Mutating a minibinder against UPF0102 protein DRQ17_01990

The target is the bacterial UPF0102 protein DRQ17_01990.

Target sequence: MVHAPYTGGHSDLSPKYRDIGEKTAVDFLLKKGYKILEKNFRFGKLEVDIIALKNDTIVFVEVKRREKSDFGSPEEFVDARKQRRVMKVAKFYMSRNGLFDTHHVRFDVISITGEEILHIEGAYREH

Starting binder sequence: VDLSREGAERAVDRAFDILPEVGNESDDYPALDRELDRRNRPFYRVVPLARRGRYREAAPAAERLYRQFAEIRRRVRELQAQ

Modelled complex:
Amino acid sequence: MVHAPYTGGHSDLSPKYRDIGEKTAVDFLLKKGYKILEKNFRFGKLEVDIIALKNDTIVFVEVKRREKSDFGSPEEFVDARKQRRVMKVAKFYMSRNGLFDTHHVRFDVISITGEEILHIEGAYREH
Amino acid sequence: VDLSREGAERAVDRAFDILPEVGNESDDYPALDRELDRRNRPFYRVVPLARRGRYREAAPAAERLYRQFAEIRRRVRELQAQ
Repeated sequence: MVHAPYTGGHSDLSPKYRDIGEKTAVDFLLKKGYKILEKNFRFGKLEVDIIALKNDTIVFVEVKRREKSDFGSPEEFVDARKQRRVMKVAKFYMSRNGLFDTHHVRFDVISITGEEILHIEGAYREH
Repeated sequence: VDLSREGAERAVDRAFDILPEVGNESDDYPALDRELDRRNRPFYRVVPLARRGRYREAAPAAERLYRQFAEIRRRVRELQAQ
């Protein structure tokens, strides 16, 4: 017996998040008083996971999911090439939206390990 | 180049439209990526001119920077063809 698959309503499903880690990070930031400006912002093939606002600061957030400590300090989780790419996106975003005159830029990491969320403010910066 | 508000905005938008493509393509070519960064700095100063109504300054500057971005893209693509 063959059922017509009504689950073919995939066009009705529009995931707001790339994955559960991103949703967790967004919910975490909202609880800390951030406004979410962008999710999965694309700069060509590059993506920034979350762009958020708190006070006068635009925050470019990288979300990482980790299984306990497999690494060194949090600011070293974003390698130099990725940092440079995110900085390109940040300059573009700030300029296109007219934000340089009124806002600061910060680069954060949210590390999710099981149920634990570690928010590293200012994990790296432009030299 | 069109020196009106609409012309300045169009020139700035064109430069913004090409920039992600150039940035992605130059990412693997350090010398060209550094050149792109050097051109980005003056471009980000042009945008405020347009927002403040300085269209006669902004439009030609934005058009010039667009051509420089396009030239970097062309040079990256030549290297990719090697």

Everything said here about binding is inferred from predicted structures, and none of it comes from measurement.

1. Y to F at position 44 of the binder is expected to reduce affinity sharply. In the starting design, which serves as the first template, this tyrosine on helix 2 lies against target K91 and S95. The variant has no reliably modelled binding mode, so there are no new contacts to compare. Only the hydroxyl is removed, which suggests that a polar group on the ring matters, although the tyrosine's contacts do not show why. The template keeps Y44.

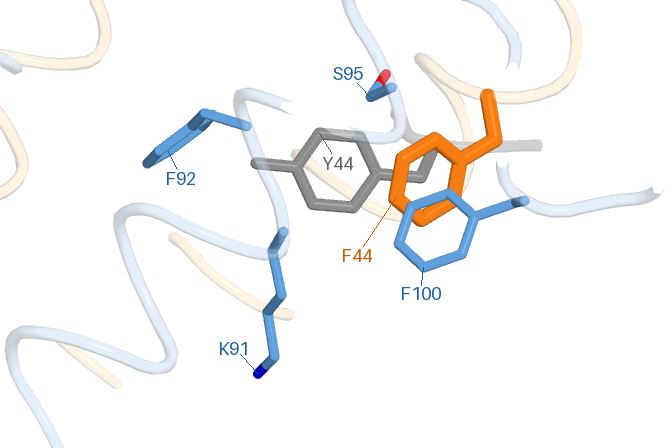
Y to F at binder position 44 near target K91, F92, S95 and F100, with the old side chain gray, the new one orange and target residues blue. Here and below, any dashes link polar atoms that lie close in one sampled model; the text goes by what most predictions agree on, which may be fewer bonds.

2. With F to E at position 16, predicted affinity decreases. The binder's F16, on helix 1, rests on target F92, S95 and R96, and with glutamate the complex can no longer be modelled with confidence. Losing the ring's nonpolar contact may be more than this particular template can absorb. The mutation is dropped.

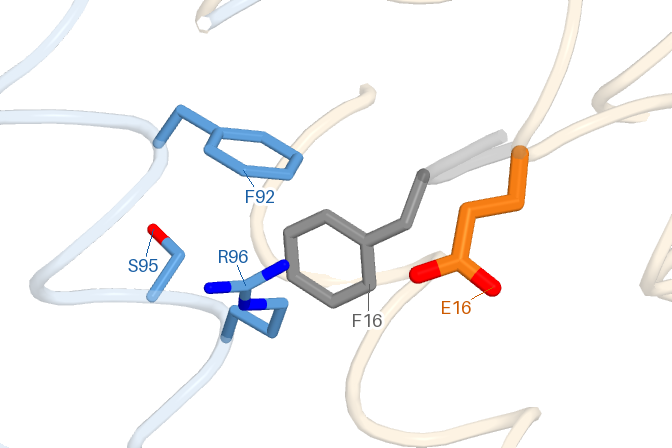
F to E at binder position 16, shown with target F92, S95 and R96.

3. Combining D to E at position 27 with R to K at position 51 brings a large decrease in predicted affinity. Binder D27, on helix 1, forms salt bridges with target R81, R84, R85 and K88, while binder R51, on helix 2, hydrogen bonds to the backbone of target S95 and R96. The variant's placement is too uncertain to interpret. Both mutations preserve charge, so reach or geometry may be the issue, but this variant cannot say which one is responsible. Neither is kept.

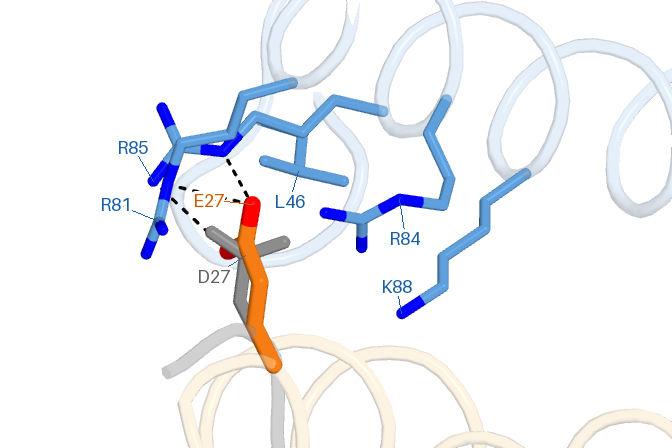
D to E at binder position 27, shown with target L46, R81, R84, R85 and K88.

4. N to F at position 40, together with Y to H at position 44, is expected to enhance affinity. Both sit on binder helix 2. N40 has no consistent contact with the target, whereas F40 lies against target K91 and F92. H44 keeps the tyrosine's contact with target S95 and trades K91 for F100. The pair plausibly covers more nonpolar surface while retaining a polar ring at 44, though the gain cannot be assigned to either mutation alone. This variant becomes the template.

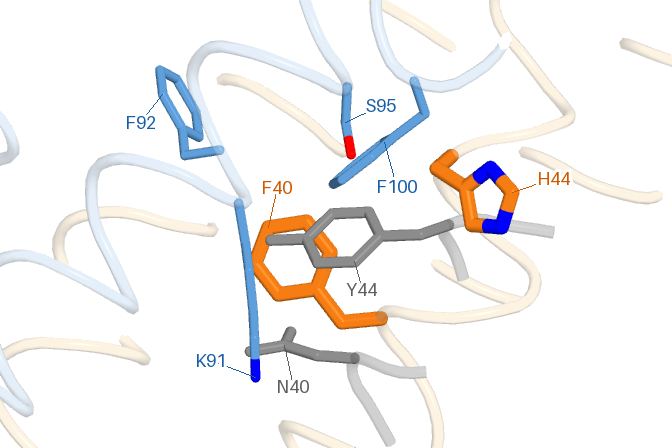
Y to H at binder position 44 and N to F at position 40, shown with target K91, F92, S95 and F100.

5. Predicted affinity increases with P to V at position 20. The proline, in binder helix 1, touches target F43 and F92, while the valine touches only F43. Nearby, binder F16 gains target F43 and loses S95. Valine restores the backbone NH that proline lacks, so a more regular helix and a better seat against target F43 are possible explanations. V20 is carried forward.

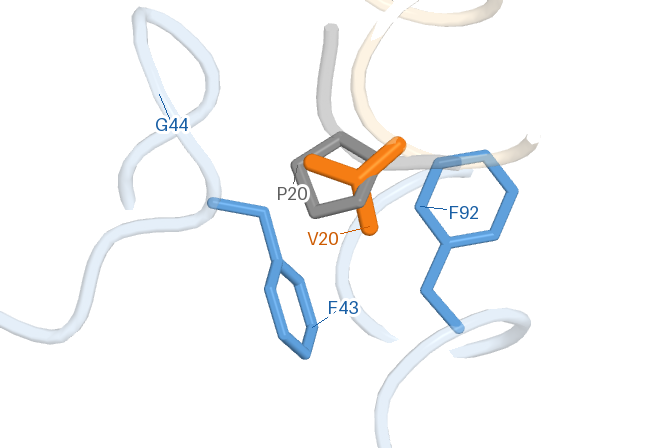
P to V at binder position 20, shown with target F43, G44 and F92.

6. N to D at position 24 is expected to reduce affinity greatly. In the template, this helix 1 asparagine hydrogen bonds to the backbone of target F43, K45 and L46 and fits against G44, K45 and L46. Aspartate holds on only to K45. It has nearly the same shape, but lacks the amide NH2 that can donate to backbone carbonyls, which probably accounts for the loss. N24 stays.

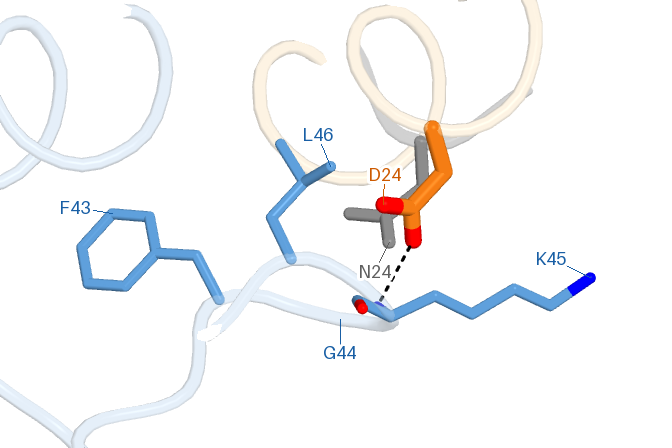
N to D at binder position 24, shown with target F43, G44, K45 and L46.

7. N to K at position 24 makes predicted affinity fall steeply. The lysine touches target G44 but makes none of the asparagine's backbone hydrogen bonds. An unfavorable approach between binder D37 and target E126 disappears, evidently without making up the difference. Lysine can donate hydrogen bonds, so the site seems to need a compact group in the right place as well as a donor. The template is unchanged.

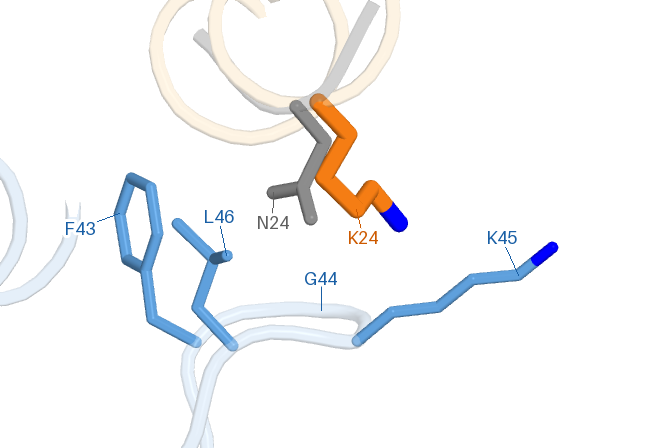
N to K at binder position 24, shown with target F43, G44, K45 and L46.

8. F to E at position 16, now on the updated template, leaves predicted affinity about the same. The phenylalanine contacts target F43, F92 and R96; the glutamate still touches F92 and forms a salt bridge with R96. Binder L19, V20 and D37 pick up target F43, F92 and K91, respectively, while binder N24 loses its packing on target L46 and binder R51 loses a hydrogen bond to target N97. The contrast with variant 2 suggests that the improved interface can compensate for the missing ring. With no clear gain, F16 is retained.

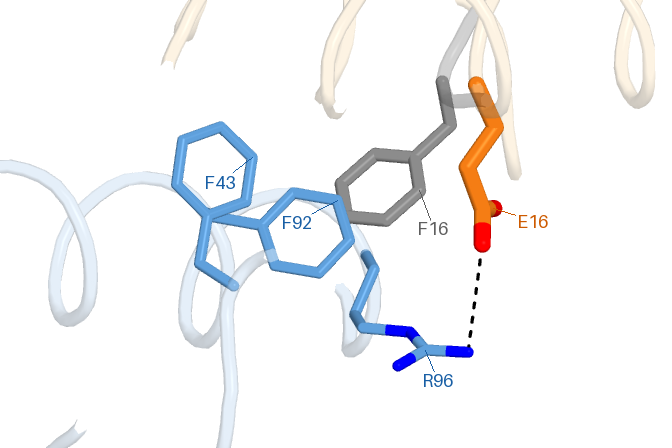
F to E at binder position 16, shown with target F43, F92 and R96.

9. F to L at position 40 is expected to have little effect on affinity. In the current template, binder F40 reaches target K91, F92 and S95, and leucine keeps K91 and F92. Binder F16 also gains contact with target Y6, and binder D37 packs against target K91. Hydrophobic bulk appears sufficient here, with no special need for an aromatic ring. The template keeps F40.

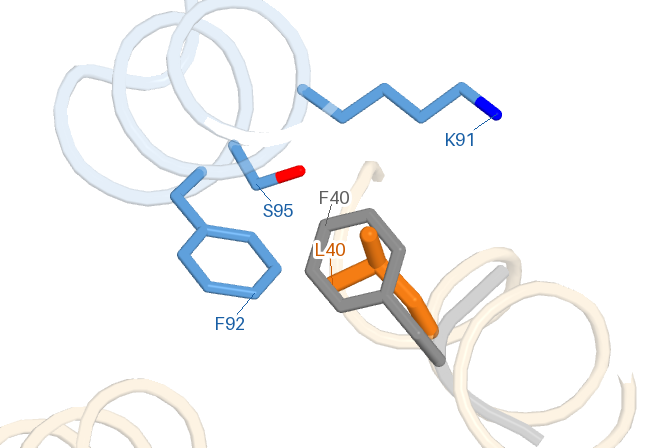
F to L at binder position 40, shown with target K91, F92 and S95.

10. For F to Y at position 16, predicted affinity decreases. Tyrosine touches the same target residues as phenylalanine: F43, F92 and R96. Elsewhere, packing on target K45 passes from binder N24 to D27, and N24 gains a backbone hydrogen bond to K45. These contacts do not explain the decrease, and since glutamate is tolerated on this template, polarity alone is an unlikely cause. The mutation is not adopted.

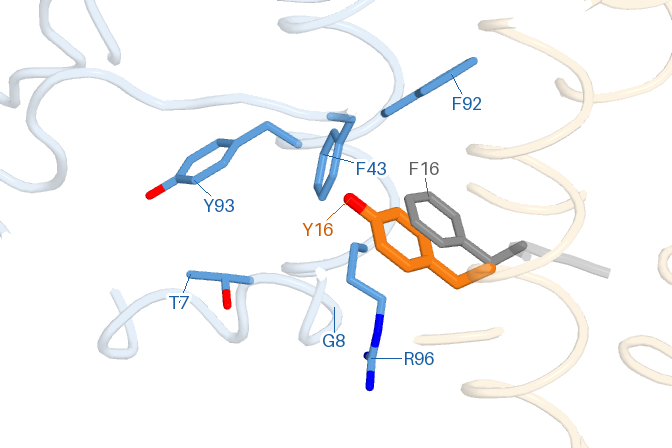
F to Y at binder position 16, shown with target T7, G8, F43, F92, Y93 and R96.

11. A large decrease in predicted affinity follows N to I at position 24. Isoleucine lies against target L46 and R85, the hydrogen bonds to the backbone of target F43, K45 and L46 vanish, and the binder shifts on the target. Binder D37 again moves away from target E126. Nonpolar packing seems a poor substitute for the amide, which may help fix the binder's position. N24 remains.

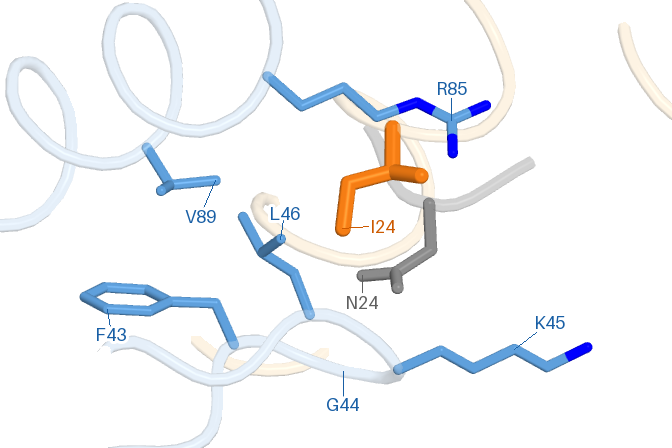
N to I at binder position 24, shown with target F43, G44, K45, L46, R85 and V89.

12. P to I at position 48 is expected to enhance affinity. The proline, in binder helix 2, makes no lasting target contact, while isoleucine reaches G98 in a target loop. Binder F16, V20 and R41 gain contacts with target Y6, F92 and F100, respectively, although binder N24 stops packing on target K45. Glycine leaves room for a bulky neighbor, and removing a proline may also help the helix settle against the target. This variant is the new template.

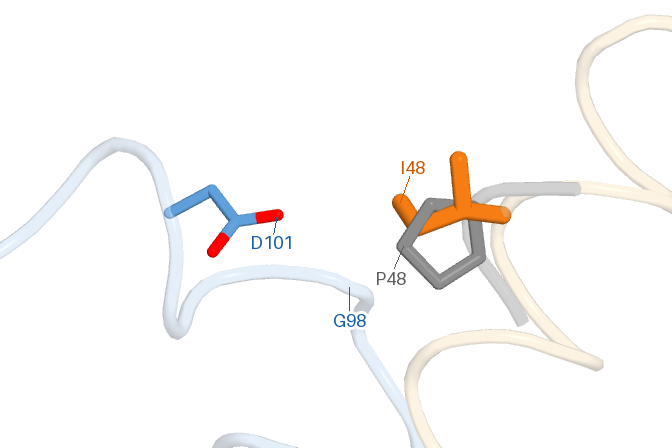
P to I at binder position 48, shown with target G98 and D101.

13. With N to M at position 24 and D to Q at position 37, predicted affinity decreases. Methionine preserves the asparagine's packing on target G44 and L46 but loses the hydrogen bonds to the backbone of F43 and K45. On helix 2, glutamine replaces the aspartate's salt bridge and packing with target K91 by a hydrogen bond, and removes the like-charge approach to target E126. Losing the amide at 24 fits the earlier results, but the two effects cannot be separated. Both mutations are discarded.

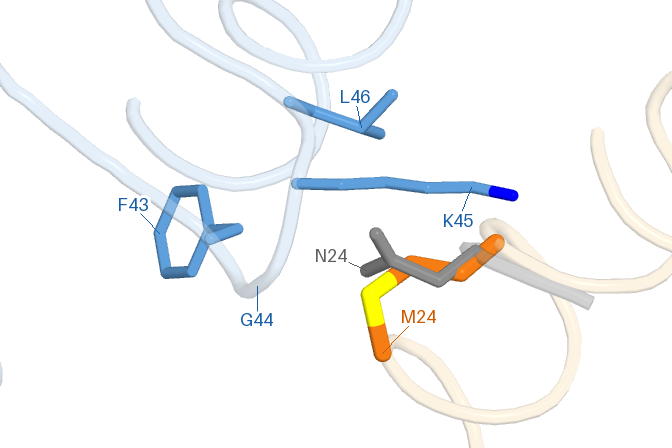
N to M at binder position 24, shown with target F43, G44, K45 and L46.

14. V to S at position 12 plus L to Y at position 19 is expected to reduce affinity substantially. Both are on binder helix 1. V12 only grazes target R96, and serine makes no stable contact. L19 rests on target F92, while tyrosine also reaches V89 and hydrogen bonds to the backbone of K88. Binder F40 gains target S95 and F100, and binder N24 bonds to target R85 but loses its hydrogen bond to K45. Binder G23 loses its hydrogen bond to target K88, and binder V20 leaves target F92. The larger ring may displace helix 1, though the serine could also contribute. Neither mutation is carried forward.

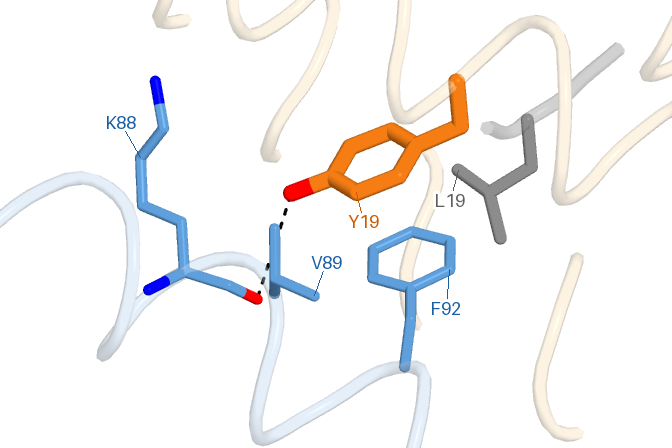
L to Y at binder position 19, shown with target K88, V89 and F92.

15. Predicted affinity is essentially unchanged by D to N at position 13 with L to M at position 19. The salt bridge from binder D13, on helix 1, to target R96 becomes a hydrogen bond, and methionine sits on target F92 just as leucine does. Each mutation preserves a similar interaction, which probably explains the tolerance, although opposing effects could cancel. The template stays as it is.

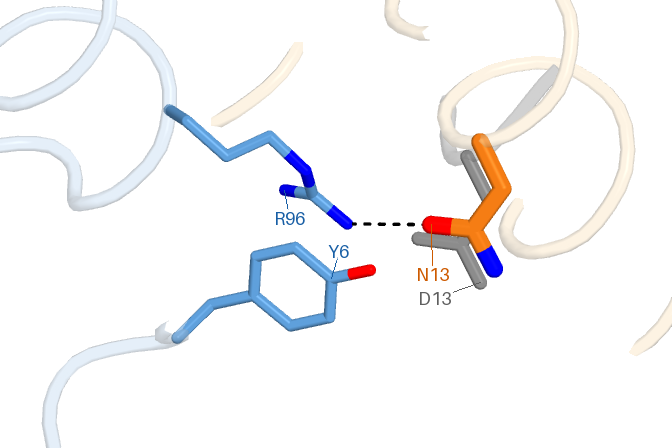
D to N at binder position 13, shown with target Y6 and R96.

16. R to K at position 51, on its own, is expected to leave affinity much as it is. Binder R51 hydrogen bonds to the backbone of target R96 and N97 and packs on N97, but also brings its positive charge close to R96. Lysine merely brushes target N97 and G98, so lost bonds and relieved repulsion may balance. This points toward the mutation at 27 as the problem in variant 3, though the templates differ. R51 is kept.

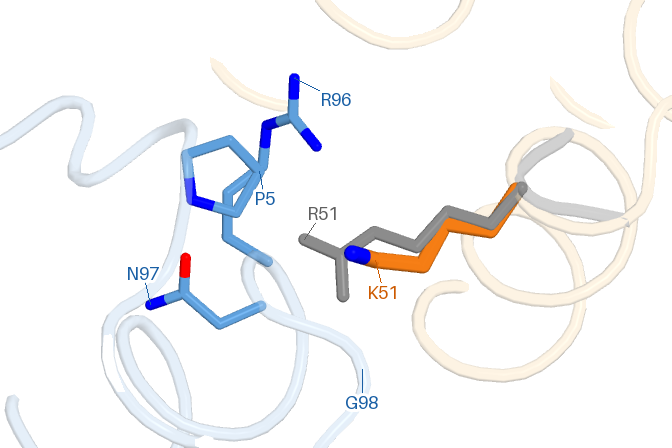
R to K at binder position 51, shown with target P5, R96, N97 and G98.

The best design is variant 12, which carries P to V at position 20, N to F at position 40, Y to H at position 44 and P to I at position 48. Its interface is modelled with confidence, and its predicted affinity is much higher than that of the starting design.

Final binder sequence: VDLSREGAERAVDRAFDILVEVGNESDDYPALDRELDRRFRPFHRVVILARRGRYREAAPAAERLYRQFAEIRRRVRELQAQ

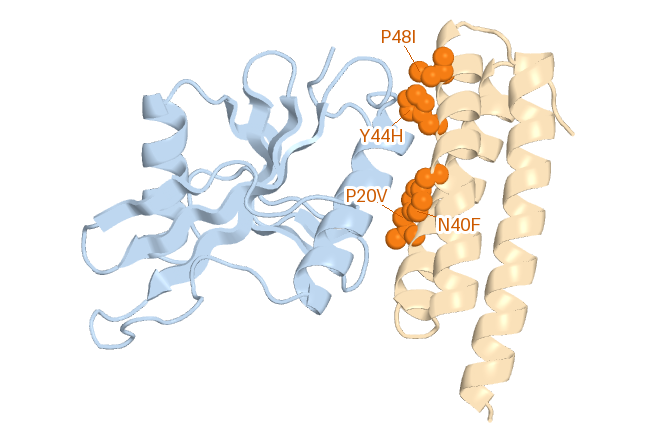
The final complex, with the target pale blue, the binder pale orange and side chains that differ from the start as orange spheres.

On this target, the predictions favor a small neutral amide at binder position 24, hydrogen bonded to the backbone around target F43 to K45. Aspartate, lysine and isoleucine all lower predicted affinity greatly there. They also favor nonpolar cover for target F43 and F92, supplied by binder F16, L19, V20 and F40. Leucine serves equally well at 40, methionine is tolerated at 19 in a paired mutation, and glutamate is tolerated at 16 only on the improved template. Tyrosine is best avoided at 16, and possibly at 19.

Toward the target loop from G98 to D101, the models favor isoleucine at binder position 48 and histidine at 44, the latter tested only alongside F40. In the final model, this histidine hydrogen bonds to the backbone of target L99 and F100, which phenylalanine's side chain could not do. Valine at 20 and isoleucine at 48 are both preferred over proline in the binder's helices.

Finally, binder D27, D28, D33 and D37 complement the target's basic R81, R85, K88 and K91. None is tested alone, so keeping these aspartates, particularly D27, is the cautious reading of the predictions. The binder's contacts at positions 13 and 51 appear more forgiving.